Substitutions in an antibody Fv against the exodeoxyribonuclease 7 small subunit

The starting design was an antibody Fv set against two helical stretches and their connecting loop in the exodeoxyribonuclease 7 small subunit of Staphylococcus epidermidis. All structures and binding effects here were predicted rather than measured, and may be mistaken.

Target sequence: MSKEKQSFEEMMKELENIVQKLDNEAVSLEESLDLYQRGMKLSANCDSTLKEAEKKVNELMQEEVGDKGNEETTDE

Starting design: VH: EVQLVESGGGLVKPGGSLRLSCAASGFTFSKVLMHWVRQTPEKRLEWVATIFFDNLVKYFPDSVKGRFTISRDNAKNSLYLQMNSLRAEDTAVYYCARMEWNPETRILYPIDVWGQGTTVTVSS VL: DIVMTQTPLSLSVTPGQPASISCKSSQRILSKYGYYMLNWYLQKPGQSPQLLIYYASIRYSGVPDRFSGSGSGTDFTLKISRVEAEDVGVYYCMQWYAFRFTFGGGTKVEIK

Predicted structure:
């Protein structure tokens, strides 16, 4: 939990820094390409982390609803 | 055979607009950076715009910033330059050009292929 | 912007004789990988520019070995060991270190 949350926040901060550098026309063409590649990788990792979190939430919501329904049925 | 073919040039009054197109073939369009470069009547070559592999990263010189926009449609192998608020100094032959980059080796290849150009004339 | 200064503005050469074109950048154009980001192009009459030399000294595929590029720091040279009729046109240097590409003013080469 804290390890994954810390990694996501670190990725988002780095991504924000990359976007600022790409908007700043002081970098070279090669540096811009390196930043672009790093930014695309970070964006994909952030998306994956969010999708995993959504999946866990959906699973917990389904389990909670199912468990309550099953318990009611079992109690008769 | 690698080909770039520009179109959409013409005669336009100052303040007008034009949209240039560049049709690409013979290579994987989505894997290259694309540029617009223009050649003035005095034969000076001037960079006009750059777009990375998608529509996210774009660069322009101050002379056209805010007036020109660049875009690409990777499904159609097409590059576009929308030129607004045209001025007499925008009169030029406009070329599109490609630049390959290998992200694994970090090797950046020069602009090697230019189109044949399309002429834009801005005159009263 | 990085200013590229070419000399001479024009050059009239007897066929078979050498030619030399100079290009100076207003700042260093050395990449972090150790390459000078300097290209040479030839624009023959009525044609689009053609790449001759990139990274200051590497000949593009199909370019005759009579063309050679050299230089370091801010000073770069294109040499043609023996000028032929097909070499007529305008030569441009270009820096691509910055995303703001800039070109030299051109050198017109003619046969006399």
């Amino acid at each position: 939990m804290s390890k994954e949350k810390q990694s996501f926040e670190e990725m988002m901060k780095e991504l924000e820094n990359i976007v600022q550098k790409l908007d700043n026309e002081a970098v070279s063409l090669e540096e811009s390409l390196d930043l672009y590649q790093r930014g695309m990788k970070l964006s994909a990792n952030c998306d994956s982390t969010l999708k995993e979190a959504e999946k866990k939430v959906n699973e917990l919501m389904q389990e909670e609803v199912g468990d309550k329904g099953n318990e009611e049925t079992t109690d008769e | 055979e690698v080909q770039l073919v520009e179109s959409g040039g013409g005669l336009v009054k100052p303040g007008g607009s034009l949209r240039l197109s560049c049709a690409a073939s013979g290579f994987t369009f989505s894997k290259v950076l694309m540029h617009w470069v223009r050649q003035t009547p005095e034969k000076r070559l001037e960079w006009v715009a750059t777009i990375f592999f998608d529509n996210l990263v774009k660069y322009f010189p101050d002379s056209v910033k805010g007036r020109f926009t660049i875009s690409r449609d990777n499904a159609k192998n097409s590059l576009y330059l929308q030129m607004n608020s045209l001025r007499a100094e925008d009169t030029a032959v406009y070329y599109c050009a490609r630049m390959e980059w290998n992200p694994e080796t970090r090797i950046l290849y020069p602009i090697d292929v230019w189109g044949q150009g399309t002429t834009v004339t801005v005159s009263s | 912007d990085i200013v590229m200064t070419q000399t001479p503005l024009s050059l009239s050469v007897t066929p078979g004789q050498p030619a030399s074109i100079s290009c100076k950048s207003s700042q260093r154009i050395l990449s972090k990988y150790g390459y000078y980001m300097l290209n040479w192009y030839l624009q023959k009459p009525g044609q689009s520019p053609q790449l001759l030399i990139y990274y200051a000294s590497i000949r593009y595929s199909g370019v005759p070995d009579r063309f050679s590029g050299s230089g370091s720091g801010t000073d770069f040279t294109l040499k043609i060991s023996r000028v032929e009729a097909e070499d007529v046109g305008v030569y441009y240097c270009m820096q691509w270190y910055a995303f703001r590409f800039t070109f030299g003013g051109g050198t017109k080469v003619e046969i006399k």

Numbering is sequential along each chain. Antibody residues are marked heavy or light, and all others belong to the target.

The interface had a hydrophobic centre. Heavy F52, F53, W101 and L108 gathered around target L33, with the two phenylalanines also reaching target Y36. Target L29 lay against heavy M99, heavy L108 and light F101, and shared a backbone hydrogen bond with light Y97. Around this centre, target E25 formed salt bridges with heavy K65 and light R100, and target D34 with heavy R106 and light K32. Each step was made on, and compared with, the best design so far, called the template.

1. The first step combined heavy F52L with light F99V. Heavy F52, in CDR-H2, had rested against target S32, L33 and Y36, and light F99, in CDR-L3, against target E25. The pair was predicted to improve binding and became the template. Heavy L52 kept only target Y36, while light V99 met target V27 and L29 and formed a backbone hydrogen bond with V27. The smaller valine may have let the loops approach, although neither substitution was tested alone.

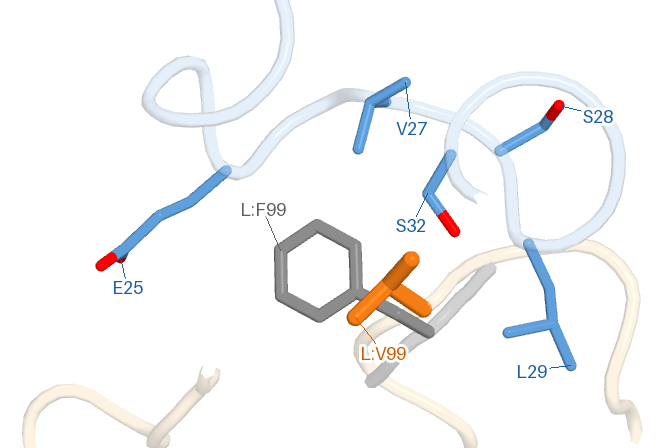
Light F99V beside target E25, V27 and L29, with the old side chain gray, the new one orange and target residues blue. Dashes in these pictures mark polar contacts in a single prediction; a bond that most other predictions lack is treated as absent in the text.

2. Heavy L52F/W101Y restored the phenylalanine and changed an aromatic residue in CDR-H3. The leucine had touched target Y36, and the tryptophan target L33 and Q37. This variant came out ahead in the prediction and was carried forward. Heavy F52 now spanned target L29, S32, L33 and Y36, while heavy Y101 kept both of the tryptophan's partners. Broader coverage of the helix by the phenyl ring was a plausible reason, but the tyrosine could also have contributed.

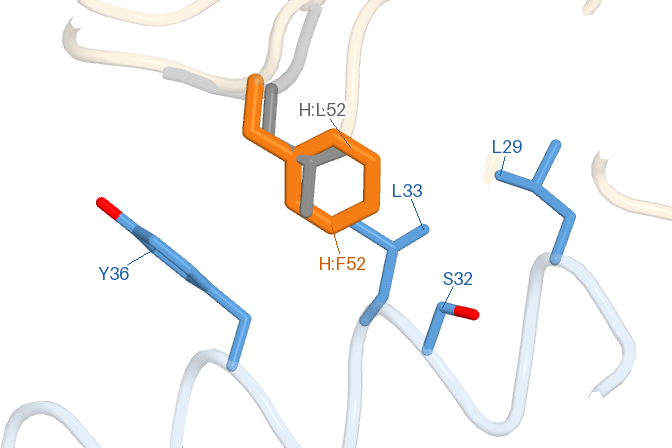
Heavy L52F with target L29, S32, L33 and Y36.

3. Heavy R106K exchanged the CDR-H3 arginine that formed a salt bridge with target D34. It was predicted to be tolerated, without gain, so the template stayed. Lysine made the same bridge, suggesting that either positive group could serve.

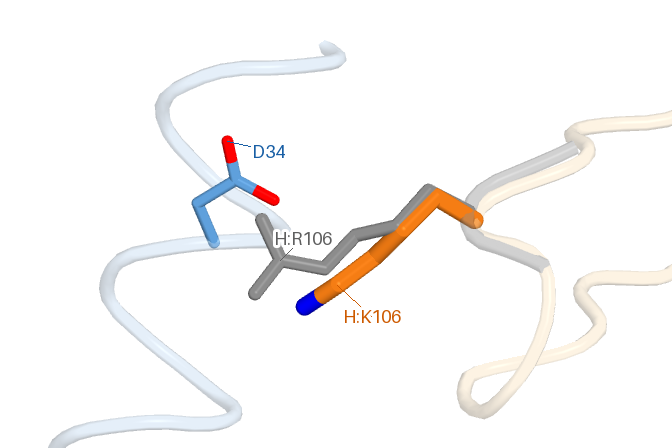
Heavy R106K beside target D34.

4. Heavy Y59I replaced a CDR-H2 tyrosine that lay against target L22 and E25 and hydrogen-bonded to the L22 backbone. The substitution was predicted to be damaging and was dropped. Isoleucine only grazed target E25, and heavy F52 lost contact with target L29. Being shorter and lacking a hydroxyl, isoleucine probably could not secure this edge of the site.

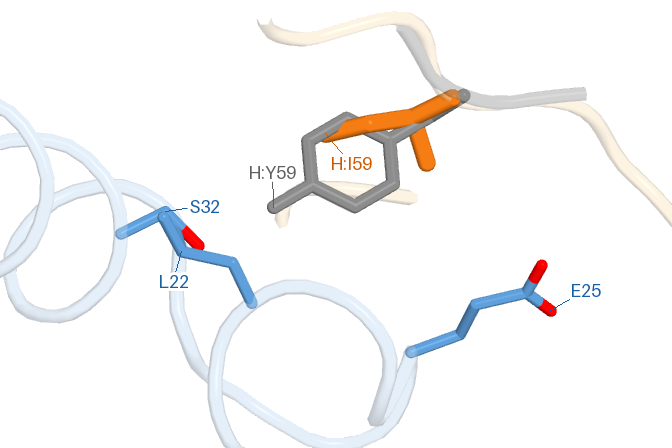
Heavy Y59I with target L22, E25 and S32.

5. Heavy L33A shortened a CDR-H1 leucine that touched target L33. Predicted binding was about the same, and the template was retained. Alanine made no lasting contact and some contacts elsewhere lapsed, but heavy Y101 gained a hydrogen bond to target D34 and light W96 settled against target L29. These adjustments may have offset the losses.

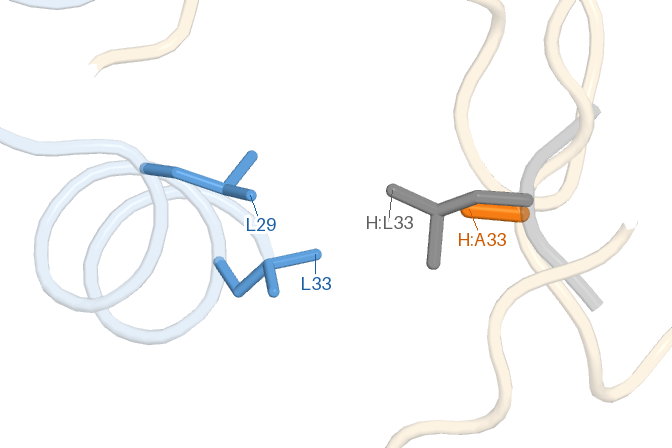
Heavy L33A near target L29 and L33.

6. Heavy M99W/R106K altered a methionine that contacted target L29 and the arginine paired with target D34. By the model, this variant was less likely to bind, and it was set aside. Tryptophan still met target L29 and lysine kept the salt bridge. Although hydrogen bonds to target Q37 appeared, heavy F52 and L108 both lost target L29, and heavy Y59 no longer lay against target L22. Since heavy R106K alone had been neutral, the likelier cause was the bulky tryptophan disturbing its neighbours.

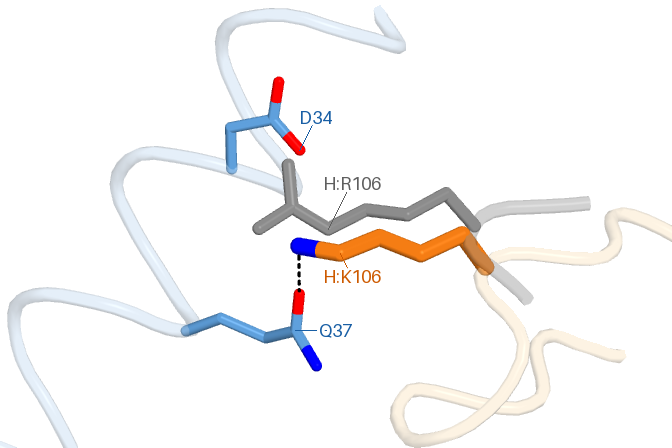
Heavy R106K with target D34 and Q37.

7. Light Y33K changed a CDR-L1 tyrosine lying against target E30. It was predicted to be slightly advantageous and entered the template. Lysine touched the same glutamate without a new salt bridge, so the contacts did not explain the gain. A positive charge may have suited the acidic patch of target E30, E31 and D34, though any such benefit was small.

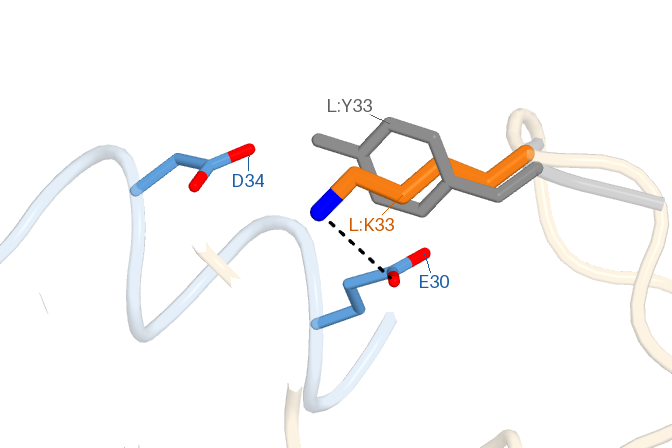
Light Y33K near target E30 and D34.

8. Light W96N/V99T made two CDR-L3 positions more polar. The tryptophan had only brushed target L29, whereas the valine sat against it. The pair came out level in the prediction and was not adopted. Asparagine remained marginal, and threonine made glancing contacts in and near the target loop. Light F101 lost target L29, but a new salt bridge from light K33 to target D34 perhaps compensated.

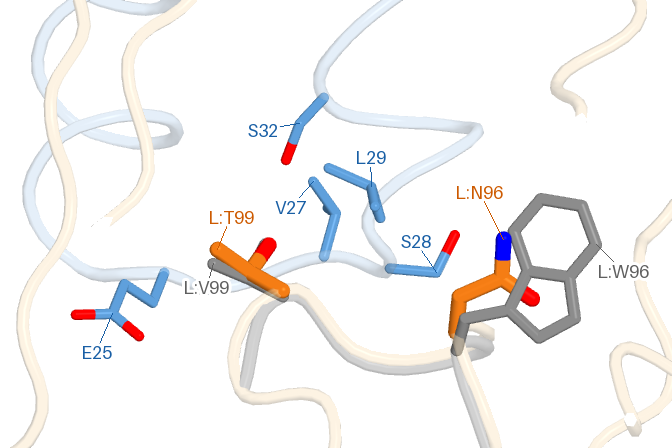
Light W96N/V99T with target E25, V27, S28, L29 and S32.

9. Light K32S removed a lysine that, in this template, leaned on target E31. The model rated binding about equally likely, leaving the template unchanged. Serine hydrogen-bonded to target E30, including through a backbone interaction, so one polar contact apparently stood in for another.

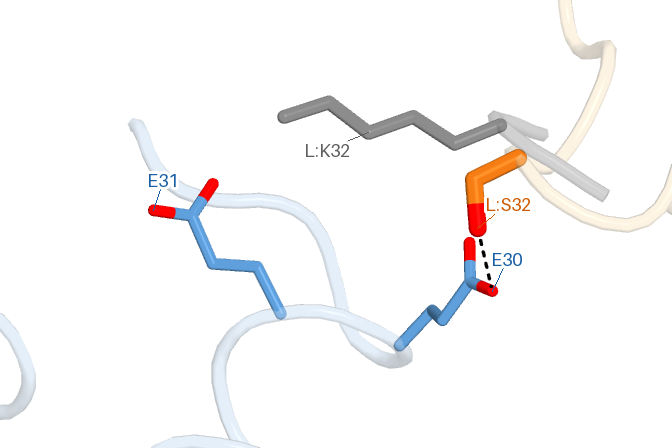
Light K32S beside target E30 and E31.

10. Light K33Y/W96N replaced the lysine touching target E30 and the tryptophan at the fringe of target L29. The variant came out slightly behind in the prediction and was discarded. Tyrosine still touched E30 and asparagine skimmed L29, while light F101 lost that leucine, as in step 8. Undoing step 7 could have accounted for the small decline, though a cost from the asparagine was not excluded.

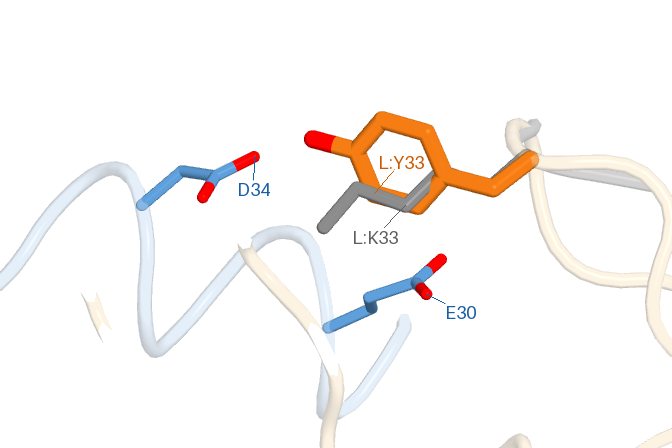
Light K33Y near target E30 and D34.

11. Heavy R106N and light R100Y removed the arginines that bridged to target D34 and E25, respectively. Together they were predicted to be tolerated, and the template stood. Neither new residue held a steady contact, and the bridge from heavy K65 to target E25 also disappeared, while heavy Y59 gained a hydrogen bond to target S32. The bridges may have been worth little, as is common where water competes for charged groups.

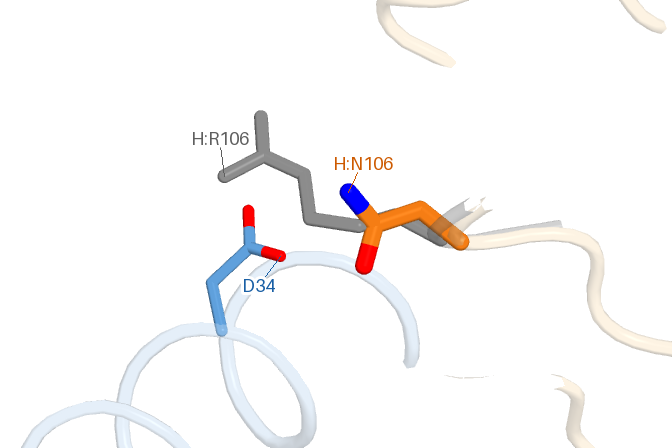
Heavy R106N beside target D34.

12. Heavy D54W came with light K32H. The aspartate had hydrogen-bonded to target Y36, and the lysine had touched target E31. The combination was predicted to impair binding slightly and was not kept. Tryptophan scarcely reached Y36, while histidine met target E30 and hydrogen-bonded to D34. Heavy R106 lost its salt bridge, and light V99 lost target L29. Giving up the bond to Y36 for little hydrophobic contact may have mattered, but the two effects could not be separated.

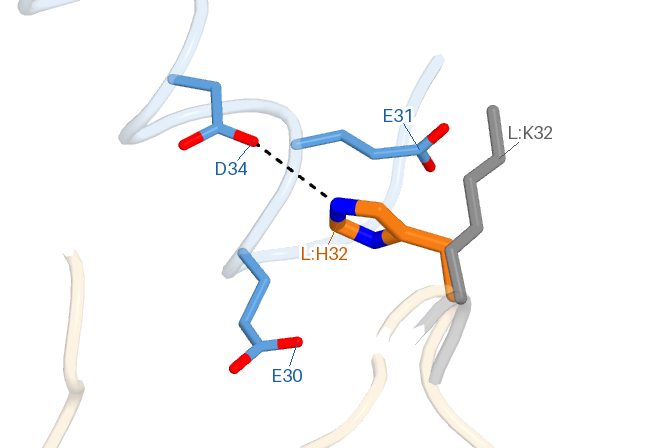
Light K32H with target E30, E31 and D34.

13. Heavy Y101L replaced the ring that covered target L33 and Q37. The model made this variant less likely to bind, so tyrosine stayed. Leucine lost target L33 and hardly reached Q37, and elsewhere heavy D62 came close to the like-charged target E25. Tryptophan and tyrosine had each covered both helix residues, suggesting that the position needed the reach of an aromatic ring.

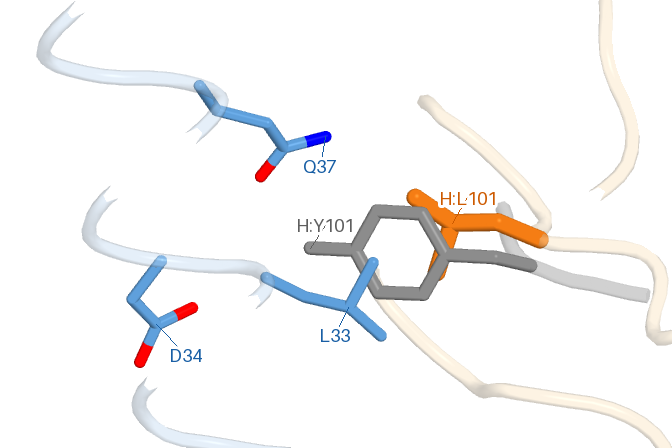
Heavy Y101L with target L33, D34 and Q37.

14. Heavy Y59H was paired with light K32Y. The tyrosine had contacted target E25 and L22, including its backbone, and the lysine target E31. The pair was predicted to be damaging and was left behind. Heavy H59 hydrogen-bonded to target E25 but lost L22, while light Y32 met target E30 and bonded to D34. The parallel with step 4 pointed to the loss of target L22, although the light substitution may have shared the cost.

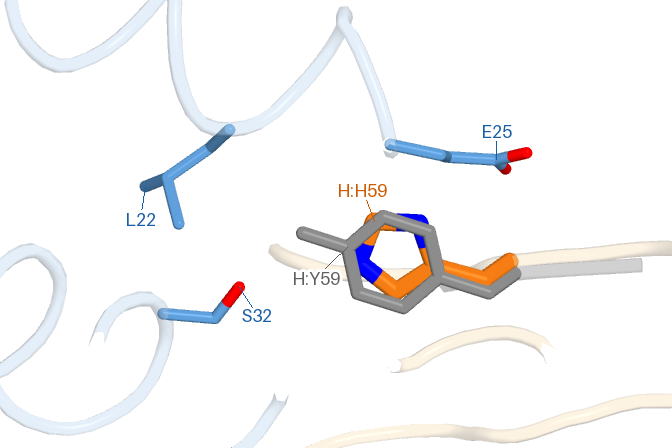
Heavy Y59H with target L22, E25 and S32.

15. Light K33V/R100H changed the lysine against target E30 and the arginine bridged to target E25. The prediction was essentially unchanged, and so was the template. Valine made only faint contact with E30, while histidine lay against E25 and hydrogen-bonded to it. Histidine may have offset a small loss, or the charge of light K33 may have mattered less than step 7 suggested.

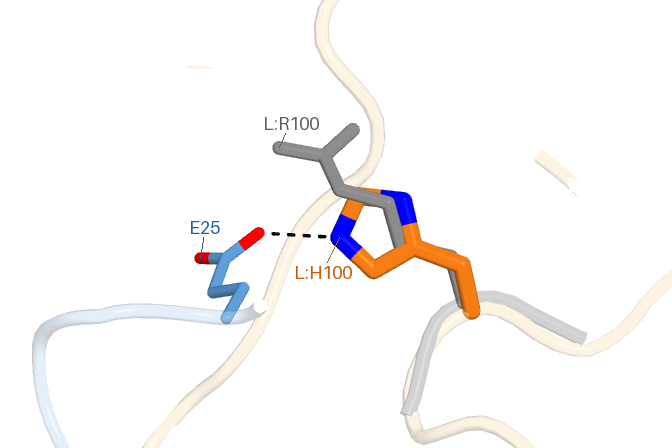
Light R100H beside target E25.

The best design overall was the template from step 7, carrying heavy W101Y and light Y33K/F99V. It came out far ahead of the start in the prediction, with moderate confidence in its modelled interface.

Final design: VH: EVQLVESGGGLVKPGGSLRLSCAASGFTFSKVLMHWVRQTPEKRLEWVATIFFDNLVKYFPDSVKGRFTISRDNAKNSLYLQMNSLRAEDTAVYYCARMEYNPETRILYPIDVWGQGTTVTVSS VL: DIVMTQTPLSLSVTPGQPASISCKSSQRILSKKGYYMLNWYLQKPGQSPQLLIYYASIRYSGVPDRFSGSGSGTDFTLKISRVEAEDVGVYYCMQWYAVRFTFGGGTKVEIK

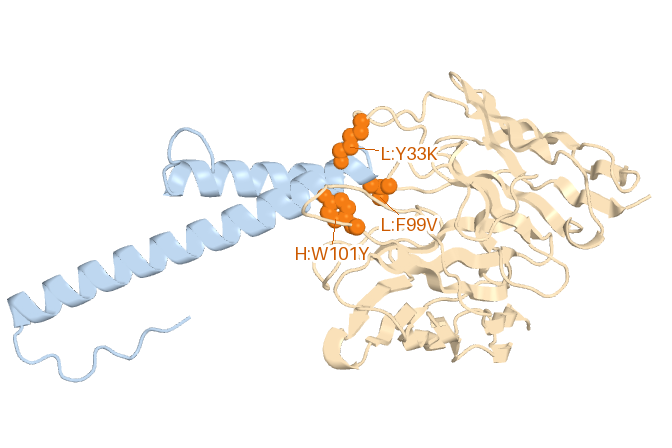
The final complex, with the target pale blue, the binder pale orange and side chains that differ from the start as orange spheres.

The predictions favored a binder that covered target L29, L33 and Y36 closely and held on to target L22. That meant phenylalanine at heavy 52, an aromatic ring such as tyrosine at heavy 101, and tyrosine at heavy 59 to reach the L22 backbone. On the weaker evidence of paired substitutions, they also favored a compact residue such as valine at light 99, methionine at heavy 99, and aspartate at heavy 54 to bond with target Y36. The positions facing the acidic rim, heavy 106 and light 32, 33 and 100, were more permissive, with a slight preference for lysine over tyrosine at light 33. The changes to avoid were shorter side chains in place of the tyrosines at heavy 59 and 101 and, less certainly, tryptophan at heavy 99 or 54.